The target is a UspA domain-containing protein from an unclassified Candidatus Epulonipiscium, possibly just one domain of it, and the binder is an antibody Fv. Every structure and change in binding described here comes from computation, not observation.

Target sequence: MKKVLVCITIQQNSKRLMDKGKEVATEFGAELHVLHIRMGATIFDTPTSHQLFEELFAYGSEIGGEVHFLCSSNVTKTISDFIKENKISHLVVGSTSQNASTVLEELQRKIKSLDEIIVVERAKV

Starting design: VH: QVQLQQSGPGLVKPSQTLSLTCTVAGGSDDDGIYLWSWIRQPAGKGLEWIGRISDGGRTNYNPSLKSRVTISVDTSKNQFSLRLSSVTAEDTAVYYCARADFFGSLDNNAMVVWGKGTTVTVSS VL: AIRMTQSPSSLSASVGDRVTITCQASQDIDDALNWYQQKPGKAPKLLIYVANNLHTGVPSRFSGSGFGTDFTFTISSLQPEDIATYYCQQSFSLPLTFGQGTKLEIK

Predicted structure:
């Protein structure tokens, strides 16, 4: 079974990544996974908006995703481990125009087991 | 806990090449995705991004300096370096190295770990 | 290159005051904006990443907001140790650029 992973931060624009993740998951009949990693011990270490966190968590579930929250001091290693342990086949990432090629090269060097990395361009105005 | 240790000369003559090295210490081997950056700050002035390099060797340079800048990485020594050729007095500044970390969406980064800075004076 | 304009260039405030600094980008940068604090003689220190995320260990009195071109950095109750110069920095496109800085002093 194919599994799609979307990694988000607690931002309003994180819905665009989740929407792309749902689109890809629907295309392949795949599971949708949404992951947020907080740097620190708990989600209560900083004044991140509790309301926005709940809204995004609810949205991920509403679109049929399994939502994961982890606390870690090493975000990119935690993502890599999650991909390997959960057998993630498709990773959805966002980009800026210049960062896209650099991010893709580094992801491909670090996470060789992925079937596909899907890049979501910044929304057009 | 990662630390960036800067080394290199503090005085450089005009027309010579400025060469600085940044050594990554205190971090364990990990699979983290990072960008290794150089930034400078003339005395009493703002910050100017010089460029960056990935662990895989991909570079990006500020176009204002591109013809004079080389950034390299030696992962076997946990080091990345800056070379700035044909220096003038206008290159006098504090030079910082920094590690940029990617965040949960992987489309955003910020310079999280900074070296303490190296004051470089270009003078005859 | 994307120009980042901070306002004000300097300000004085009393301990306990609410301090607001703004940053305007010359074009839409989505949420790709970071805030740094630099104390005299020290390297910059990341406070806020991706517009509104507080970096680990940063006190809760610091916050950020904004999207597009207009961004705001706030200290809810100014403390003596907050004397510094504050910089915004866009990470949307290369070259990476900083605002000119805002020097904050205590009255």
């Amino acid at each position: 079974m194919k599994k799609v992973l979307v990694c988000i931060t607690i931002q309003q624009n994180s819905k665009r990544l989740m929407d792309k993740g749902k689109e890809v998951a629907t295309e392949f009949g795949a599971e949708l996974h949404v992951l947020h990693i907080r740097m620190g011990a708990t989600i209560f270490d900083t004044p991140t908006s509790h309301q926005l966190f709940e809204e995004l968590f609810a949205y991920g579930s509403e679109i049929g995703g399994e939502v994961h929250f982890l606390c870690s001091s090493n975000v990119t290693k935690t993502i890599s481990d999650f991909i390997k342990e959960n057998k993630i086949s498709h990773l959805v990432v966002g980009s800026t125009s210049q960062n896209a090629s650099t991010v893709l090269e580094e992801l491909q060097r670090k996470i060789k087991s992925l079937d596909e990395i899907i890049v979501v361009e910044r929304a057009k105005v | 806990q990662v630390q960036l240790q800067q080394s290199g000369p503090g005085l450089v003559k005009p027309s010579q090449t400025l060469s600085l090295t940044c050594t990554v210490a205190g971090g364990s081997d990990d699979d983290g995705i990072y960008l290794w950056s150089w930034i400078r700050q003339p005395a009493g002035k703002g910050l100017e991004w010089i460029g960056r390099i990935s662990d895989g060797g991909r570079t990006n340079y500020n176009p204002s300096l591109k013809s004079r800048v080389t950034i390299s990485v030696d992962t076997s020594k946990n080091q990345f370096s800056l070379r700035l050729s044909s220096v003038t007095a206008e290159d006098t500044a504090v030079y910082y190295c920094a590690r940029a970390d990617f965040f949960g969406s992987l489309d955003n980064n910020a310079m999280v770990v900074w070296g303490k800075g190296t004051t470089v004076t270009v003078s005859s | 290159a994307i120009r980042m304009t901070q306002s004000p260039s300097s300000l004085s405030a009393s301990v306990g005051d609410r301090v607001t600094i703004t940053c305007q980008a010359s074009q839409d940068i989505d949420d790709a904006l970071n805030w740094y604090q630099q104390k005299p003689g020290k390297a910059p220190k990341l406070l806020i990443y991706v517009a509104n995320n507080l970096h680990t260990g940063v006190p809760s009195r610091f916050s950020g907001s904004g999207f597009g071109t207009d961004f705001t950095f706030t200290i809810s109750s100014l403390q003596p140790e907050d004397i510094a110069t504050y910089y915004c920095q866009q990470s949307f496109s290369l070259p990476l650029t900083f605002g000119q800085g805002t020097k904050l002093e205590i009255k």

Numbering is sequential along each chain. Binder residues are marked HC (heavy chain) or LC (light chain), and unmarked residues belong to the target.

At the start, HC CDR1 lies against the helix bearing Thr76 and Lys84, while HC CDR2 meets Glu105 and Glu106. In HC CDR3, HC Phe102 rests on Thr76 and Val103, and HC Leu106 on Ile79 and Val93. The light chain reaches Gln11, Asn99 and Arg122.

What happens with HC Y34K and LC T56L? The variant ranks about level with the start, which stays the current lead. HC Lys34 loses the tyrosine's faint touch on Asn74, and LC Leu56 settles against Gly40. Both positions were marginal, which may explain the indifference.

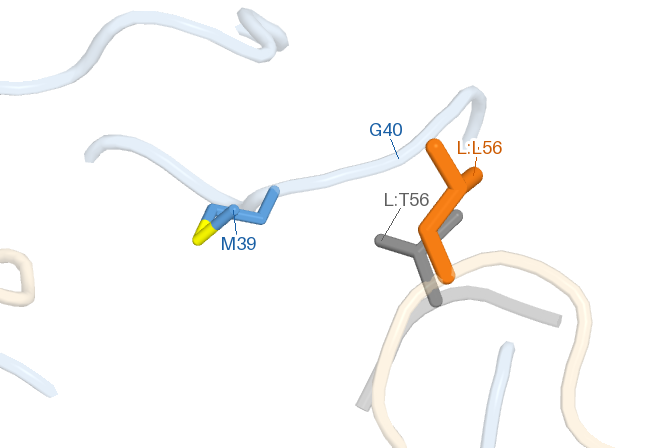
LC T56L beside Met39 and Gly40, with the old side chain gray, the new one orange and target residues blue. Throughout, dashed lines are the polar contacts of just the one model drawn; a bond that most other predictions lack is treated as absent in the text.

How do HC R52V and HC F102R fare? They rank far worse. HC Arg52 had hydrogen-bonded to Asn99, and HC Phe102 had covered Thr76 and Val103. The variant cannot be placed reliably, so its contacts are unknown, though a charge beside greasy Val103 is plausibly costly.

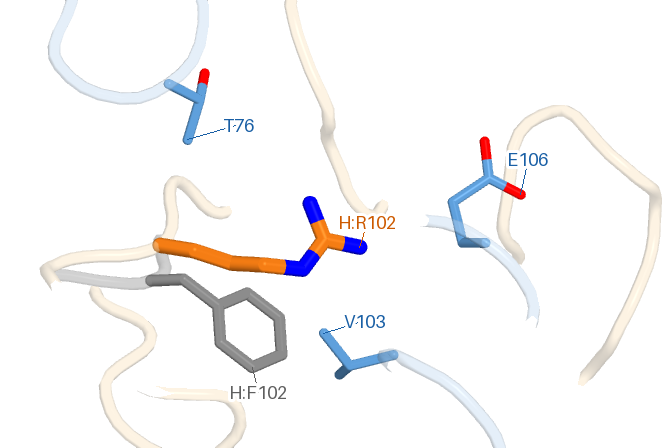
HC F102R with Thr76, Val103 and Glu106.

What about HC D31N with LC F92Y? This variant ranks far better and becomes the current lead. HC Asp31 had a salt bridge to Lys84. The asparagine hydrogen-bonds to both Asp81 and Lys84, and through its backbone to Ser80 and Lys110. A neutral amide probably suits these mixed charges better than an acid. LC Tyr92 gives up the phenylalanine's contacts with Thr96 and Arg122, making it the less likely contributor, though neither swap is tested alone.

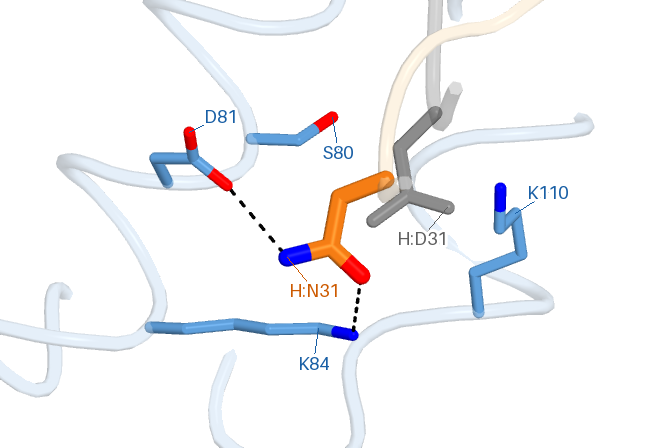
HC D31N with Ser80, Asp81, Lys84 and Lys110.

Where do HC G56N and HC F102V leave the design? It ranks worse. HC Asn56 touches Glu106 but lacks the glycine's backbone hydrogen bond to it. The smaller HC Val102 still meets Thr76 and Val103, yet loses a backbone bond to Val75. The binder also moves, parting HC Asn31 from Ser80 and Asp81.

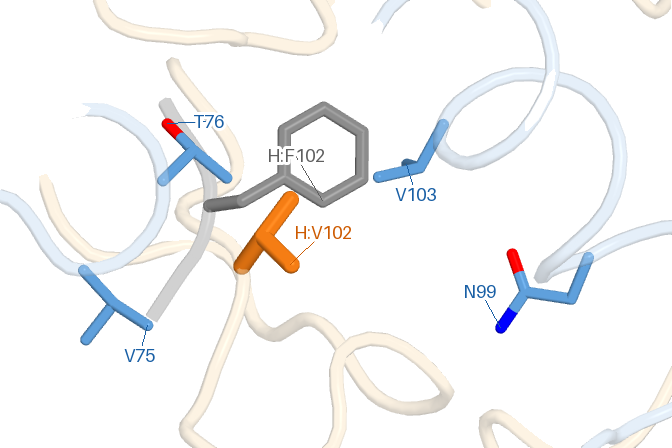
HC F102V with Val75, Thr76, Asn99 and Val103.

And HC G56K with HC F102H? The predicted effect is strongly negative. The same backbone bonds vanish as the binder repositions, and HC Lys56 now sits near the like-charged Arg109. HC His102 keeps touching Thr76 and Val103, but a polar ring may suit that surface poorly.

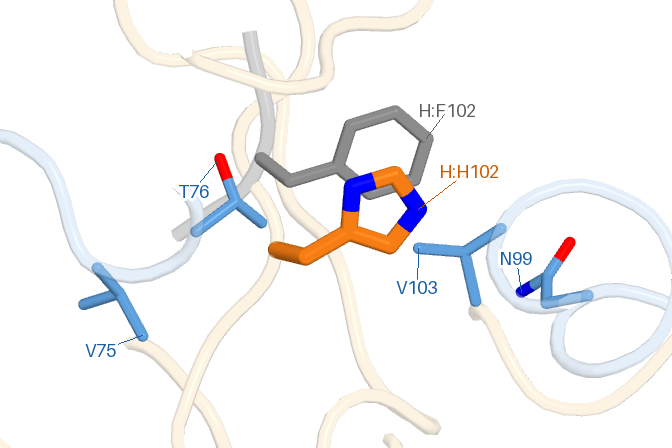
HC F102H with Val75, Thr76, Asn99 and Val103.

What follows from HC N31E and HC S54L? The pair ranks far worse. HC Glu31 forfeits the asparagine's hydrogen bonds and brings negative charge close to Asp81, a likely repulsion. HC Leu54 leans on Thr102 and Glu106 but cannot make the serine's hydrogen bond to Glu106.

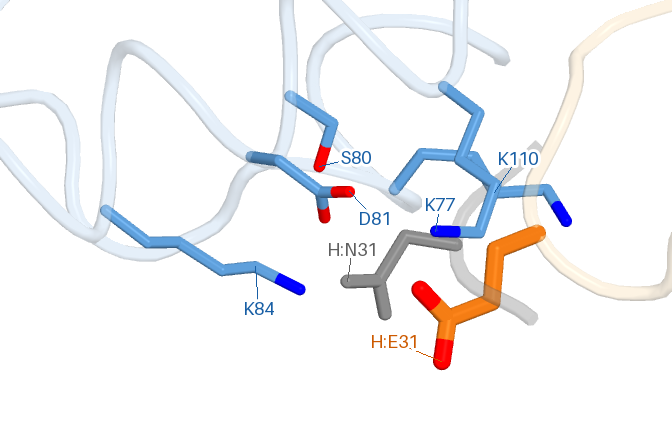
HC N31E with Lys77, Ser80, Asp81, Lys84 and Lys110.

What do HC R58K and HC F103M do? Their predicted effect is negative. HC Lys58 preserves the arginine's contacts, including the Glu105 salt bridge, while HC position 103 moves from Ser73 to Met39. Neither change clearly explains the drop, but HC Asn31 also loses its bonds to Ser80, Asp81 and Lys84.

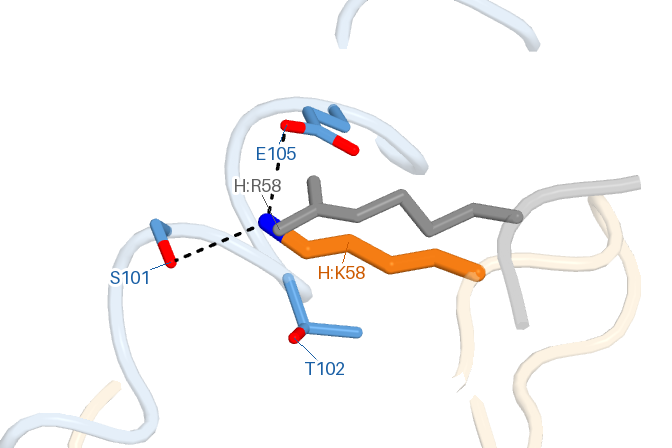
HC R58K with Ser101, Thr102 and Glu105.

How does the design take HC G104N and LC Y49R? It ranks worse. HC Asn104, like the glycine, only grazes the target near Val75. In the framework, LC Tyr49 lay against Met39, which the arginine hardly reaches, so lost nonpolar contact may be the cost.

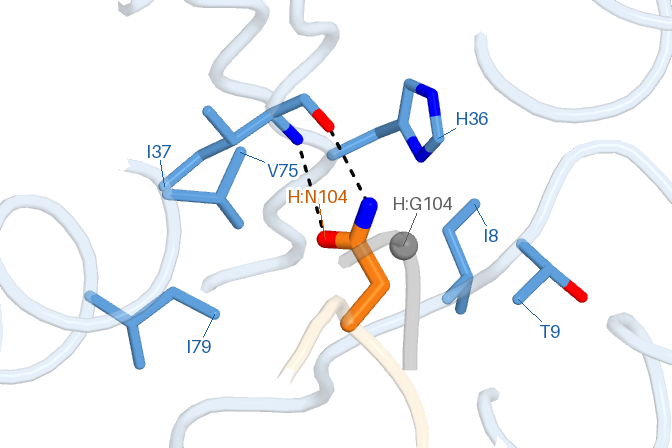
HC G104N near Thr9, Val75 and Ile79, with the old binder laid onto the new pose.

What of HC L35N with HC G104K? The predicted effect is negative. HC position 35 skims Thr102 either way, and HC Lys104 gains contact with Met39. The contacts do not account for this result; perhaps the loop needs glycine's flexibility.

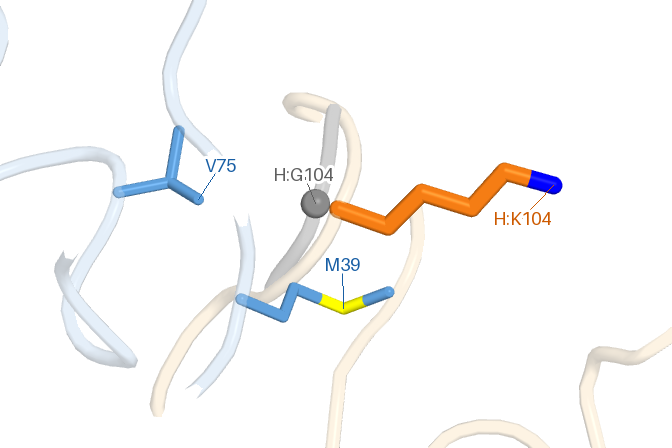
HC G104K with Met39 and Val75.

What comes of HC S105R and LC L94T? The ranking hardly moves, and the current lead stands. HC Arg105 makes only glancing contacts, as the serine did. LC Thr94 trades the leucine's contact with Gln98 for hydrogen bonds to Asn99, but the binder shifts and HC Arg52 loses its own bond there. Gains and losses may cancel.

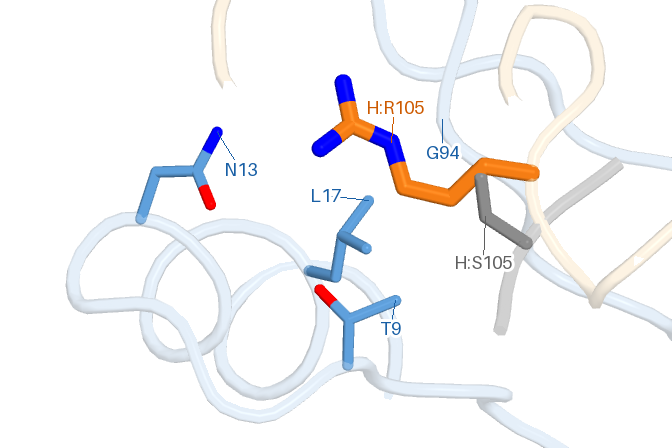
HC S105R with Thr9, Asn13, Leu17 and Gly94, the old binder laid onto the new pose.

How about HC N109L and LC Y92L? The variant ranks better, and both swaps enter the current lead. HC Asn109 only brushed Asn99, whereas the leucine meets Val103, a good nonpolar match. LC Leu92 lies against Thr96 and bonds to Asn99 through its backbone, where the tyrosine had no lasting contact. The binder resettles, adding a salt bridge from HC Asp55 to Arg109, so credit cannot be divided.

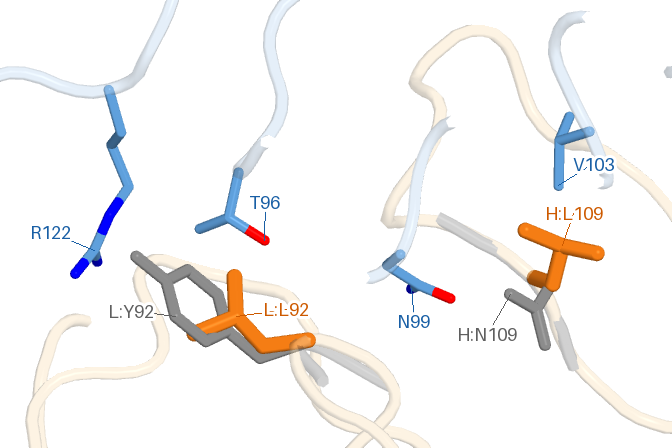
LC Y92L and HC N109L with Thr96, Asn99, Val103 and Arg122, the old binder laid onto the new pose.

What changes with LC S91T and LC L92Y? The predicted effect is neutral, so neither is kept. Both positions lose their backbone bonds to Asn99, but LC Tyr92 keeps touching Thr96 and adds a backbone bond to it, which may compensate.

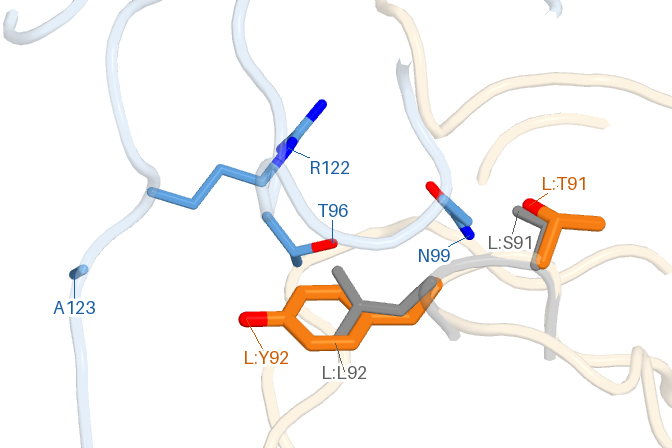
LC L92Y and LC S91T with Thr96, Asn99, Arg122 and Ala123.

And HC L109V with LC L92N? This ranks about the same, leaving the current lead in place. HC Val109 meets Asn99 instead of Val103, and LC Asn92 lets go of Thr96 and Asn99. As the binder shifts, HC Ile33 picks up Thr76 and Val103, possibly offsetting those losses.

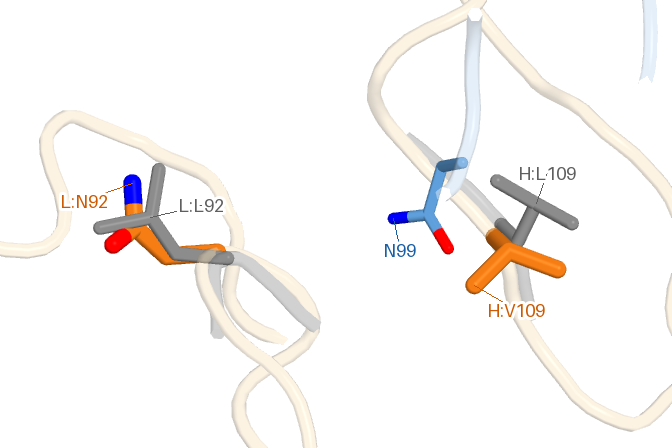
LC L92N and HC L109V with Asn99, the old binder laid onto the new pose.

What results from HC Y34V and HC R58E? The ranking is essentially unchanged, and neither is adopted. HC Val34 loses the tyrosine's hydrogen bond to Asn74, and HC Glu58 turns the Glu105 salt bridge into a meeting of like charges. The contacts leave this tolerance unexplained, though solvent exposure could soften both changes.

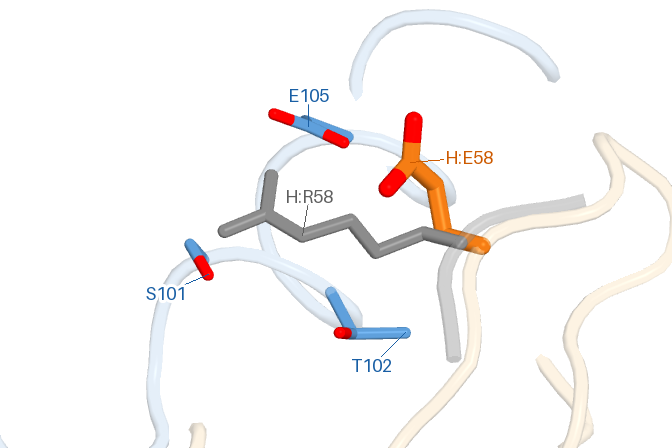
HC R58E with Ser101, Thr102 and Glu105.

How do HC I33Y and HC F102W perform? They rank worse. HC Tyr33 keeps Leu107 but loses the isoleucine's contacts with Glu106 and Lys110. HC Trp102 retains Ile79 and Leu107 while exchanging Val103 for Thr76. The larger rings may fit poorly between these helices.

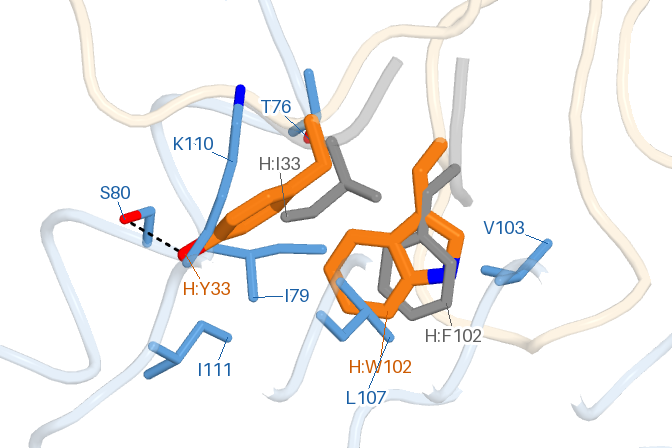
HC I33Y and HC F102W with Thr76, Ile79, Val103, Leu107 and Lys110.

What about HC F103L and LC D28G? The predicted effect is strongly negative. HC Phe103 now covers Met39 and Val75 in the current lead, while the leucine scarcely reaches Met39 or Ser73. LC Asp28 only grazed Val125, so the missing ring is the likelier cause, although LC Asp30 also loses packing against Arg122.

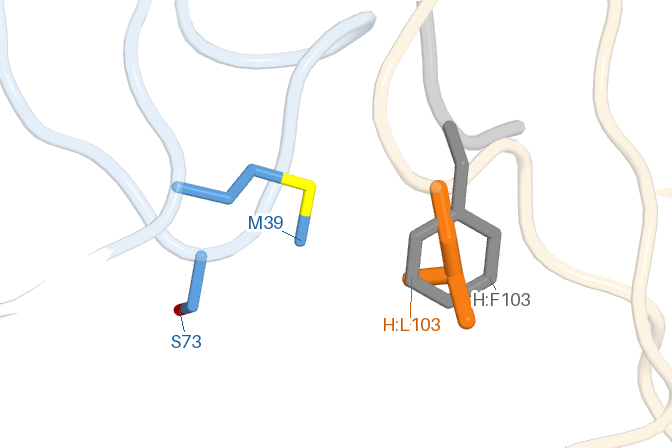
HC F103L with Met39 and Ser73, the old binder laid onto the new pose.

What happens with HC I33K and LC V50Q? The variant ranks far worse. HC Lys33 keeps the backbone bond to Thr76 but abandons Glu106, Leu107 and Lys110, suggesting this spot prefers a compact nonpolar group. LC Gln50 adds a hydrogen bond to Thr9, yet the binder moves and HC Asn31 loses Ser80 and Asp81.

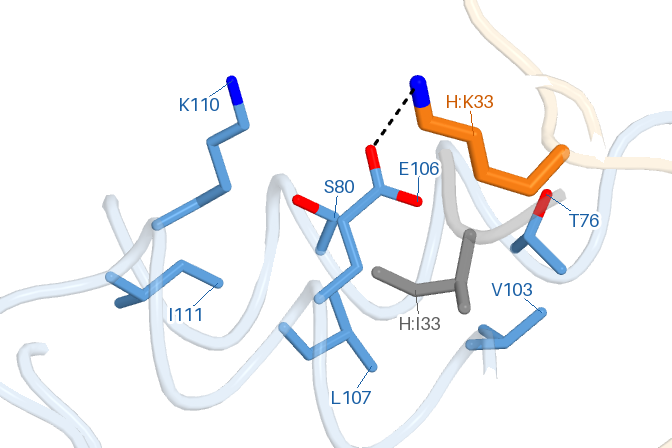
HC I33K with Thr76, Glu106, Leu107 and Lys110.

The best design overall carries HC D31N, HC N109L and LC F92L. It ranks far better than the start, and its interface is predicted with confidence.

Final design: VH: QVQLQQSGPGLVKPSQTLSLTCTVAGGSDDNGIYLWSWIRQPAGKGLEWIGRISDGGRTNYNPSLKSRVTISVDTSKNQFSLRLSSVTAEDTAVYYCARADFFGSLDNLAMVVWGKGTTVTVSS VL: AIRMTQSPSSLSASVGDRVTITCQASQDIDDALNWYQQKPGKAPKLLIYVANNLHTGVPSRFSGSGFGTDFTFTISSLQPEDIATYYCQQSLSLPLTFGQGTKLEIK

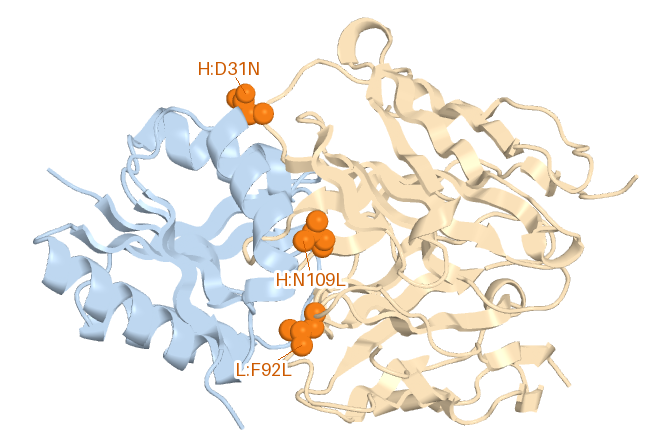
The final complex, with the target pale blue, the binder pale orange and side chains that differ from the start as orange spheres.

So what does this target want from a binder? The predictions favor a neutral amide at HC position 31, able to bond with both Asp81 and Lys84. They favor nonpolar cover for Ile79, Val103 and Leu107 from HC Ile33 and HC Phe102, and a ring at HC position 103 against Met39 and Val75. HC Leu106, never varied, also sits deep in the interface. The leucines at HC position 109 and LC position 92 improve the ranking together but appear replaceable, and HC positions 34 and 58 seem tolerant.

Since the swaps come in pairs, any single preference is an inference. Still, the predictions argue against an acid beside Asp81, against charges or larger rings at HC positions 33 and 102, and against replacing HC Gly56 or HC Gly104.